# Mutations at the interface of a minibinder with ribosomal protein eL31

The target is large ribosomal subunit protein eL31 from Euryarchaeota.

Target sequence: MVDIGEEQVYTIPLRAVKYVPRWQRSKKAVSEVFRYLERHTKTDRKLIRMNPEISEKIWDRGSEKPPSRIRVKAMKFEDGVVEAELAAE

Starting minibinder sequence: SMEEKIARADEILAQIRALVENGNSDALFALLRENVPFLAKDSNVLAYFMENFPEKILKGMSKEQRRLANAFMIELFRLVDEYEEEQAQ

Backbone model:
Amino acid sequence: MVDIGEEQVYTIPLRAVKYVPRWQRSKKAVSEVFRYLERHTKTDRKLIRMNPEISEKIWDRGSEKPPSRIRVKAMKFEDGVVEAELAAE
Amino acid sequence: SMEEKIARADEILAQIRALVENGNSDALFALLRENVPFLAKDSNVLAYFMENFPEKILKGMSKEQRRLANAFMIELFRLVDEYEEEQAQ
């Protein structure tokens, strides 16, 4: 759980992409990052602001070949918004 | 027909490319909201759109242009998910 003003780094497994057709695997990966953050920060996805760098990493090899996991840093603000950015490996 | 749907998807991709190149964020997200039902309704159209996005939108873009294009993709996926949820009730 991320408290307001606190940063937390997550290593998000993206195995869920194996259960969808190949052409939508990178889309599913982005959706999985949102789902994971929803659960682990207790924040509705409408309040989660995903930085574009996360999408760029997931889509680096096209729509069919997302990474098997992605490290993300999330911070929760006083207004309840969670901001997520790509974390260094 | 599928041919007509694909032609329309190509037109949307071309419009997105032009707006990203010009950095016109407001028009880009307005275009997105106008076209989500079309893109979300037919999975073959969505597959075509997603498979062609890297080549037609991301290729040759500057870092800031790709950042805008990736922000567009993140929002597209969120809206497609919402459309699908609304169709399921």

All structures and binding changes here are computed predictions for each variant, not measurements.

## The nonpolar contacts of helices 3 and 4

The predicted annotation for L46M+I74E is strongly affinity-reducing against the starting design, which serves as the initial reference. There, binder Leu46 rests against target Trp23, and binder Ile74 sits among target Phe34, Met50 and Ser55. The variant cannot be placed reliably on the target. Burying a carboxylate in a largely nonpolar site is a plausible cause, but the mutations are not separated here.

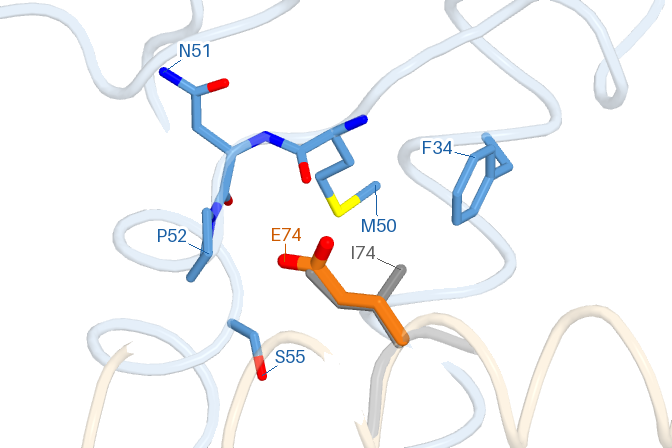
I74E overlaid on the reference pose near target Phe34, Met50 and Ser55, with the old side chain gray, the new one orange and target residues blue. In every panel, a dashed line is a polar contact in that particular model; some don't hold up in repeat predictions, and the text doesn't count them.

Predicted binding after I74T is sharply reduced, again with no dependable docking. Threonine keeps the branching of isoleucine but is smaller and carries a hydroxyl. This single mutation suggests that target Phe34 and Met50 need a substantial hydrocarbon partner.

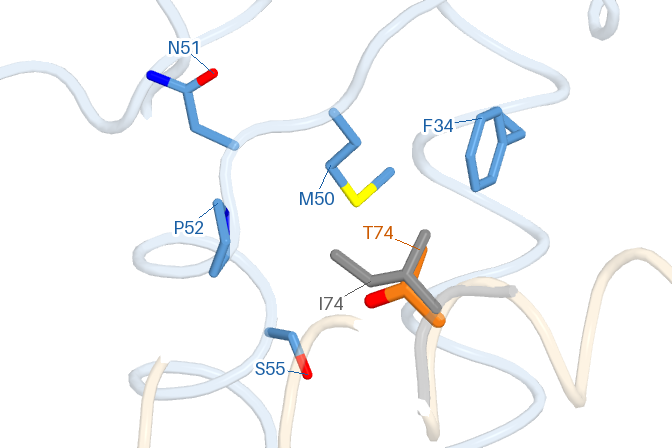
I74T overlaid on the reference pose near target Phe34, Met50 and Ser55.

The binder bearing F77M is predicted to underperform the reference by a wide margin. Binder Phe77 lies against target Lys27, Val30 and Trp59, whereas the methionine variant has no well-defined placement. A flexible chain probably cannot replace the broad, rigid face of the ring.

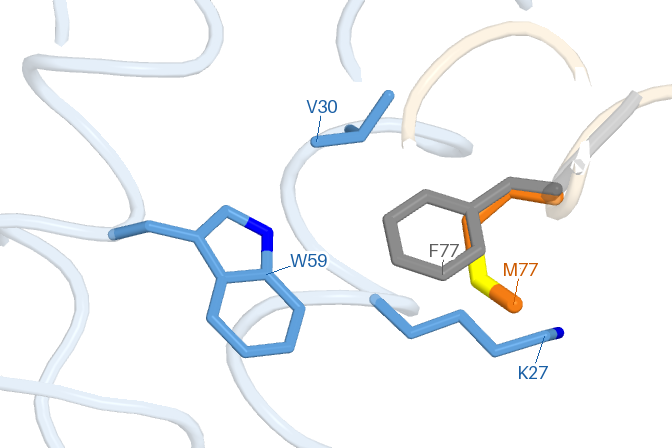
F77M overlaid on the reference pose near target Lys27, Val30 and Trp59.

Computed affinity following E51D+F77M turns out much lower, and the binding mode is uncertain. In the reference, binder Glu51 touches target Trp23 and lies near the like-charged target Glu64. Shortening it does not rescue F77M, which alone is enough to account for the loss.

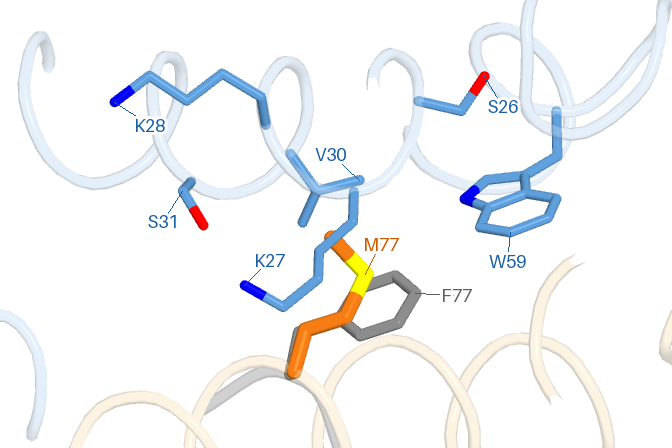
F77M from the double variant, overlaid on the reference pose near target Lys27, Val30 and Trp59.

## The margins of the nonpolar patch

The predicted annotation for D81E is strongly affinity-reducing. Binder Asp81, on helix 4, forms salt bridges with target Lys27 and Arg45 and a hydrogen bond with target Ser31. Glutamate keeps the charge, yet the complex cannot be modelled with confidence. The extra methylene may make the side chain too long for this site.

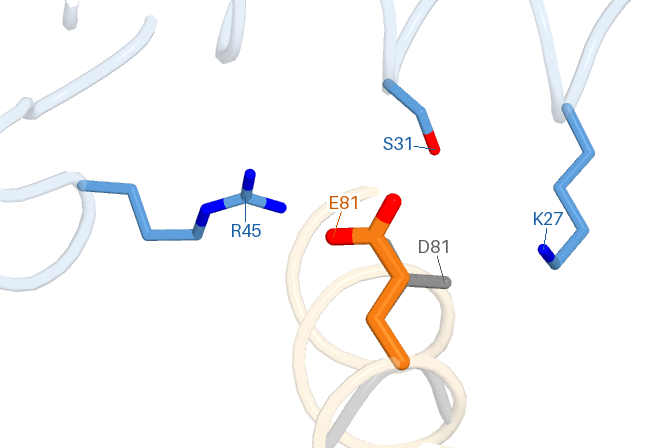
D81E overlaid on the reference pose near target Lys27, Ser31 and Arg45.

Modelled binding after R66K+M73F is greatly reduced, with no trustworthy arrangement of the chains. In the reference, binder Arg66 pairs with target Glu56, and binder Met73 meets target Trp59. Lysine may pair less well, or phenylalanine may crowd the tryptophan; the variant does not distinguish these possibilities.

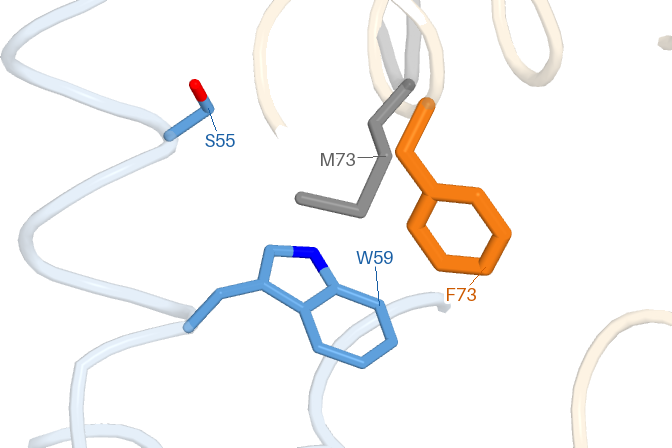
M73F beside target Ser55 and Trp59.

The binder bearing M50Q+E82W is expected to fall far short of the reference, and its position on the target is unresolved. Binder Met50, on helix 3, normally spans target Trp23, Gln24, Lys27 and Trp59, while binder Glu82 only grazes target Lys46. A polar amide between the tryptophans is the likelier problem, although neither mutation is tested alone.

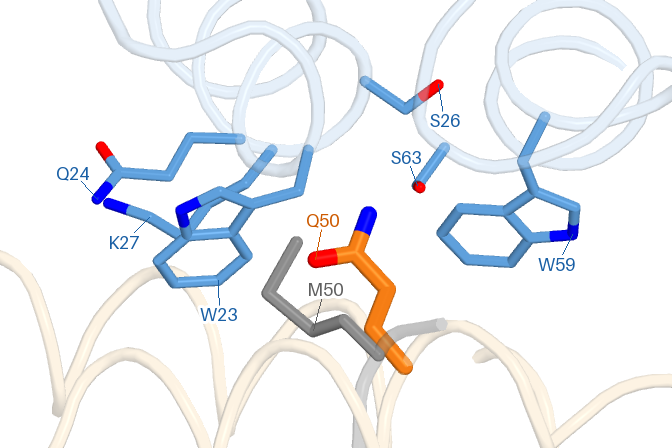
M50Q among target Trp23, Gln24, Lys27 and Trp59.

## The surfaces around target Trp59 and Trp23

Predicted affinity following N70H turns out much higher. Binder Asn70, on helix 4, contacts target Pro52, Ser55 and Glu56, with hydrogen bonds to Ser55 and the Glu56 backbone. Histidine gives up the backbone bond, keeps the others and also reaches target Trp59. Its ring appears to add packing surface while still satisfying the serine. This variant becomes the reference.

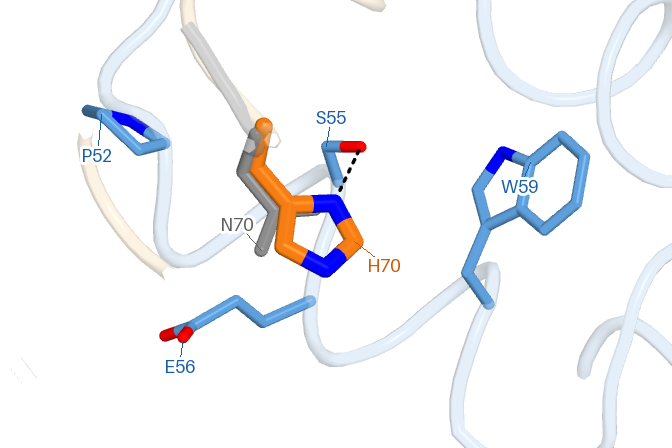
N70H beside target Pro52, Ser55, Glu56 and Trp59.

The computed annotation for L46M alone is affinity-enhancing. In the current reference, binder Leu46 touches target Trp23 and Lys27, while methionine touches only Trp23, so the contacts do not explain the gain. The result does point to I74E as the source of the earlier double variant's loss. L46M is carried forward.

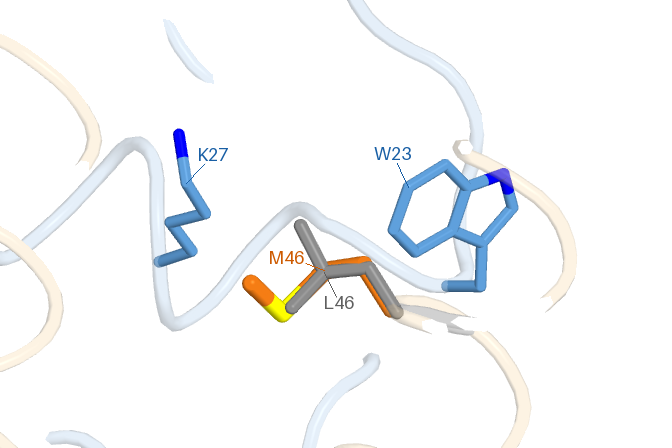
L46M beside target Trp23 and Lys27.

Predicted binding after S43E+H70Y is heavily reduced. Binder residue 43, on helix 3, contacts target Trp23 as either serine or glutamate. Binder Tyr70 stays against target Pro52, Ser55 and Glu56 but loses both the hydrogen bond to Ser55 and the contact with Trp59. The larger ring probably fits less well than histidine, though the added charge at position 43 may contribute.

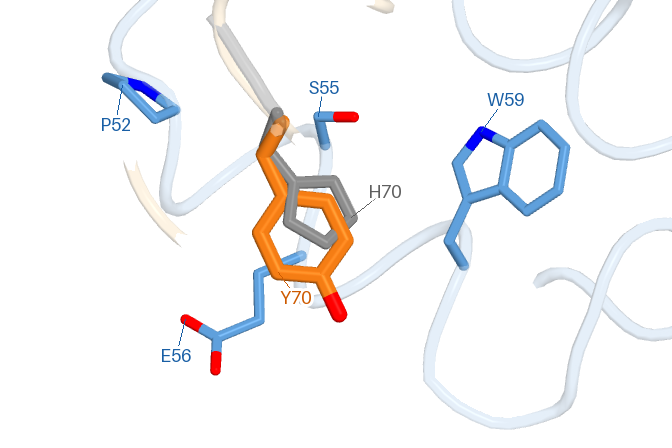
H70Y beside target Pro52, Ser55, Glu56 and Trp59.

The binder bearing M73L is predicted to outperform the reference. Both side chains lie against target Trp59, so no new contact accounts for the difference. Leucine is less flexible and may present a better-ordered nonpolar surface to the indole ring. The reference now includes M73L.

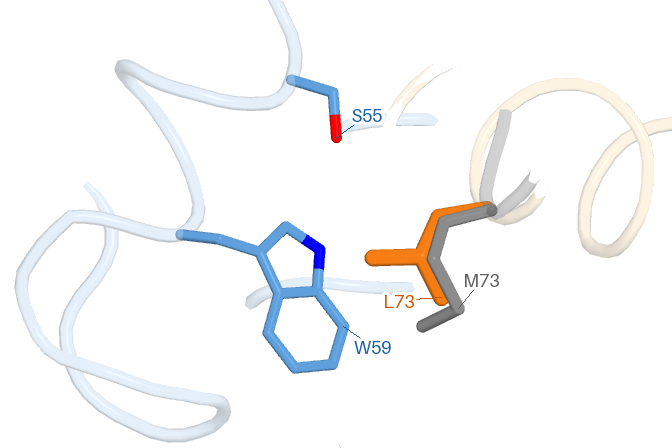
M73L beside target Ser55 and Trp59.

## The charged residues along helix 4

Modelled affinity following E82D turns out lower. In this reference, binder Glu82 forms a salt bridge with target Lys46, which aspartate only brushes. The shorter side chain apparently cannot bring its charge close enough.

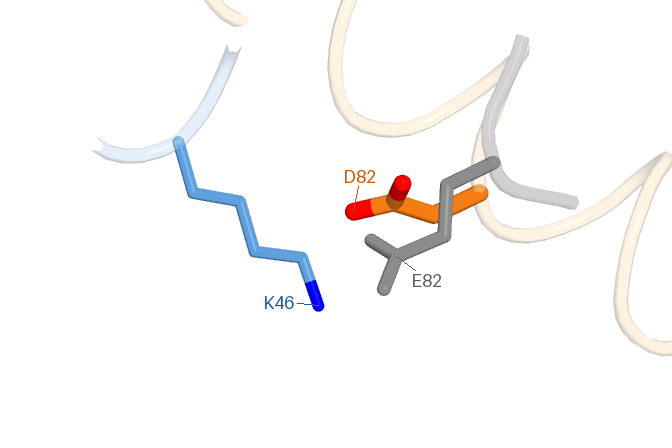
E82D beside target Lys46.

The predicted annotation for S43R+R78E is strongly affinity-reducing, and no reliable complex emerges. Binder Ser43 ordinarily touches target Trp23, and binder Arg78 lies along target Phe34 and Arg45. Glutamate might seem a natural partner for that arginine, but it offers less side chain to cover the phenylalanine. Added bulk at position 43 could equally be responsible.

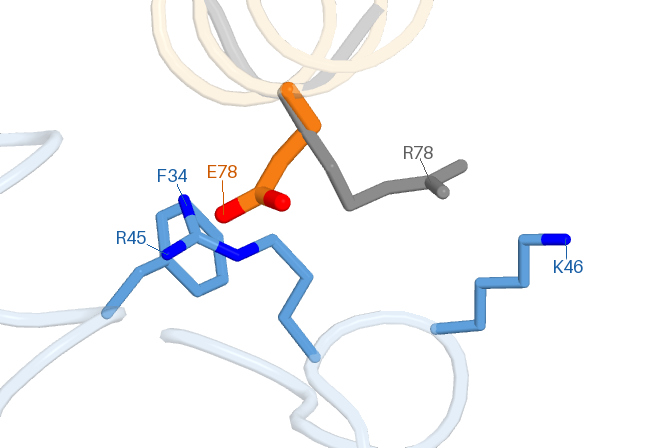
R78E overlaid on the reference pose near target Phe34, Arg45 and Lys46.

Computed binding after D81N is sharply reduced. The neutral amide loses the salt bridges to target Lys27 and Arg45 and the hydrogen bond to Ser31, leaving only a marginal contact with Arg45. Binder Ser43 also parts from target Trp23, and binder Arg78 from target Arg45. Asparagine seems to give up the charge interactions without offering nonpolar surface in exchange.

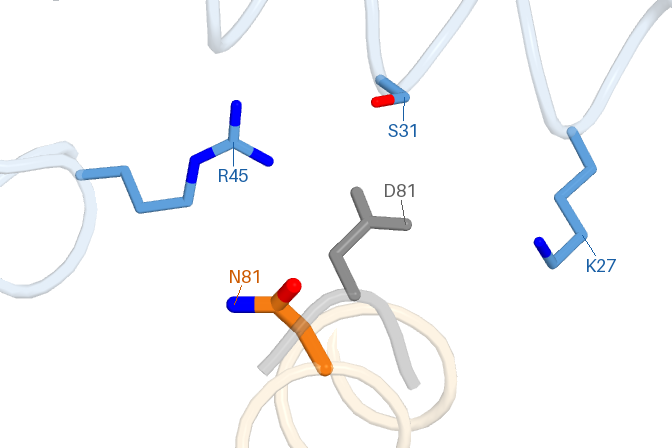
D81N beside target Lys27, Ser31 and Arg45.

The binder bearing R67I is predicted to underperform the reference. Binder Arg67 contacts target Pro52 and pairs with target Glu53; isoleucine touches both but cannot form the salt bridge, a likely cost. Elsewhere, binder Pro54 gains contact with target Gly62, and binder Lys63 pairs with target Glu56. However, binder Ser43, Arg78 and Asp81 lose interactions with target Trp23, Arg45 and Ser31, respectively.

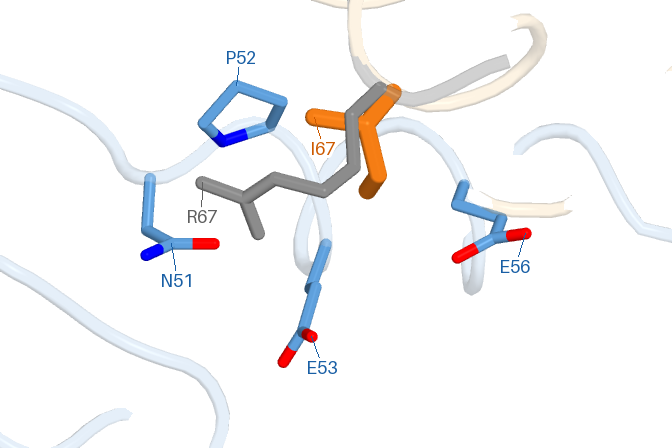
R67I beside target Pro52, Glu53 and Glu56.

Predicted affinity following A47K+D81L turns out higher. Binder Lys47 contacts target Trp23, as alanine does, and its longer chain may cover more of the ring. Binder Leu81 trades the salt bridges and hydrogen bond of aspartate for packing against target Ser31 and Arg45. Binder Met46 now reaches target Lys27 and binder Ile74 reaches target Pro52, while binder Glu82 lies near the like-charged target Asp44.

A charge at position 81 is therefore dispensable in this setting, perhaps because leucine has the reach of aspartate and sheds water more easily. Neither mutation can be credited separately, and both pass into the reference.

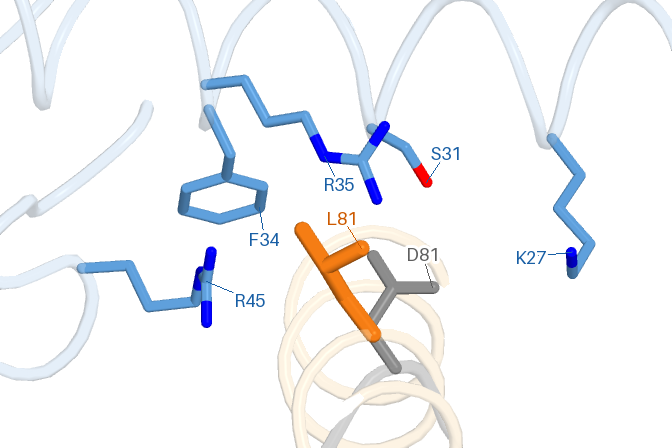
D81L beside target Lys27, Ser31, Phe34 and Arg45.

The predicted annotation for E82N is affinity-neutral. Asparagine removes the charge near target Asp44 and hydrogen bonds to target Arg45. Binder Arg78 gains hydrogen bonds to the backbone of target Arg45 and Ile48 but loses contact with target Lys46. These changes may offset one another, and the reference keeps Glu82.

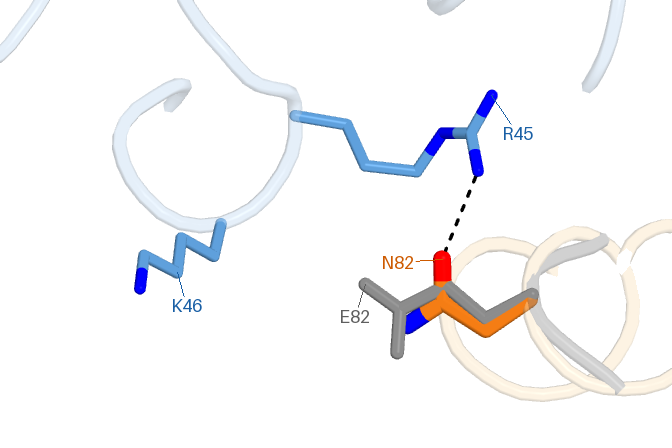
E82N beside target Arg45 and Lys46.

Modelled binding after R78Q is reduced. Binder Arg78 extends across target Phe34, Arg45 and Lys46, whereas glutamine keeps only the Phe34 packing and forms a hydrogen bond to the Arg45 backbone. Binder Glu82 moves away from target Asp44 to touch Lys46, and binder Glu84 loses its salt bridge with target Lys27. The length of arginine appears useful even beside positively charged target residues.

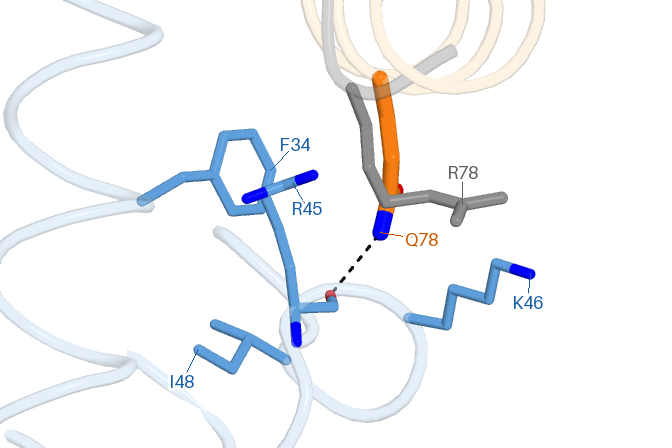
R78Q beside target Phe34, Arg45, Lys46 and Ile48.

## The interface as a whole

The best design carries L46M+A47K+N70H+M73L+D81L. It is predicted to bind far better than the starting design, with a confidently modelled interface.

Final minibinder sequence: SMEEKIARADEILAQIRALVENGNSDALFALLRENVPFLAKDSNVMKYFMENFPEKILKGMSKEQRRLAHAFLIELFRLVLEYEEEQAQ

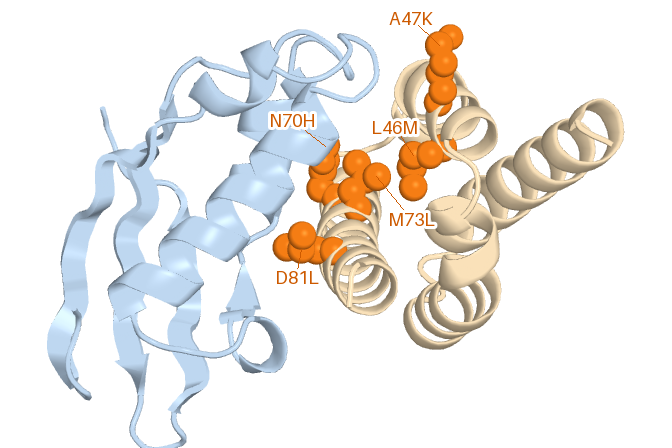
The final complex, with the target pale blue, the binder pale orange and side chains that differ from the start shown as orange spheres.

The predictions favor close nonpolar coverage of target Trp23, Trp59 and Phe34. On binder helix 4, this means isoleucine at 74 against target Phe34 and Met50, an aromatic ring at 77 against target Val30 and Trp59, and leucine at 73. Histidine at 70 gives the largest predicted gain, combining contact with target Trp59 and a hydrogen bond to target Ser55. On binder helix 3, methionine at 46 is favored beside target Trp23, and Met50 spans both target tryptophans.

Around this core, the predictions favor binder Arg67 paired with target Glu53 and a long Arg78 across target Phe34 and Arg45. Leucine at binder position 81 is favored together with lysine at 47, and binder Glu84 and Glu85 supply salt bridges to target Lys27 and Arg45. Position 82 tolerates asparagine in the final design.

The predictions argue against polar side chains at binder position 74, methionine at 77, glutamate or asparagine at 81, replacing Arg67 with isoleucine or Arg78 with glutamine, and shortening Glu82 where it pairs with target Lys46. Glutamine at 50, tyrosine at 70, phenylalanine at 73 and charged residues at 43 are also suspect, though each appears only alongside another mutation.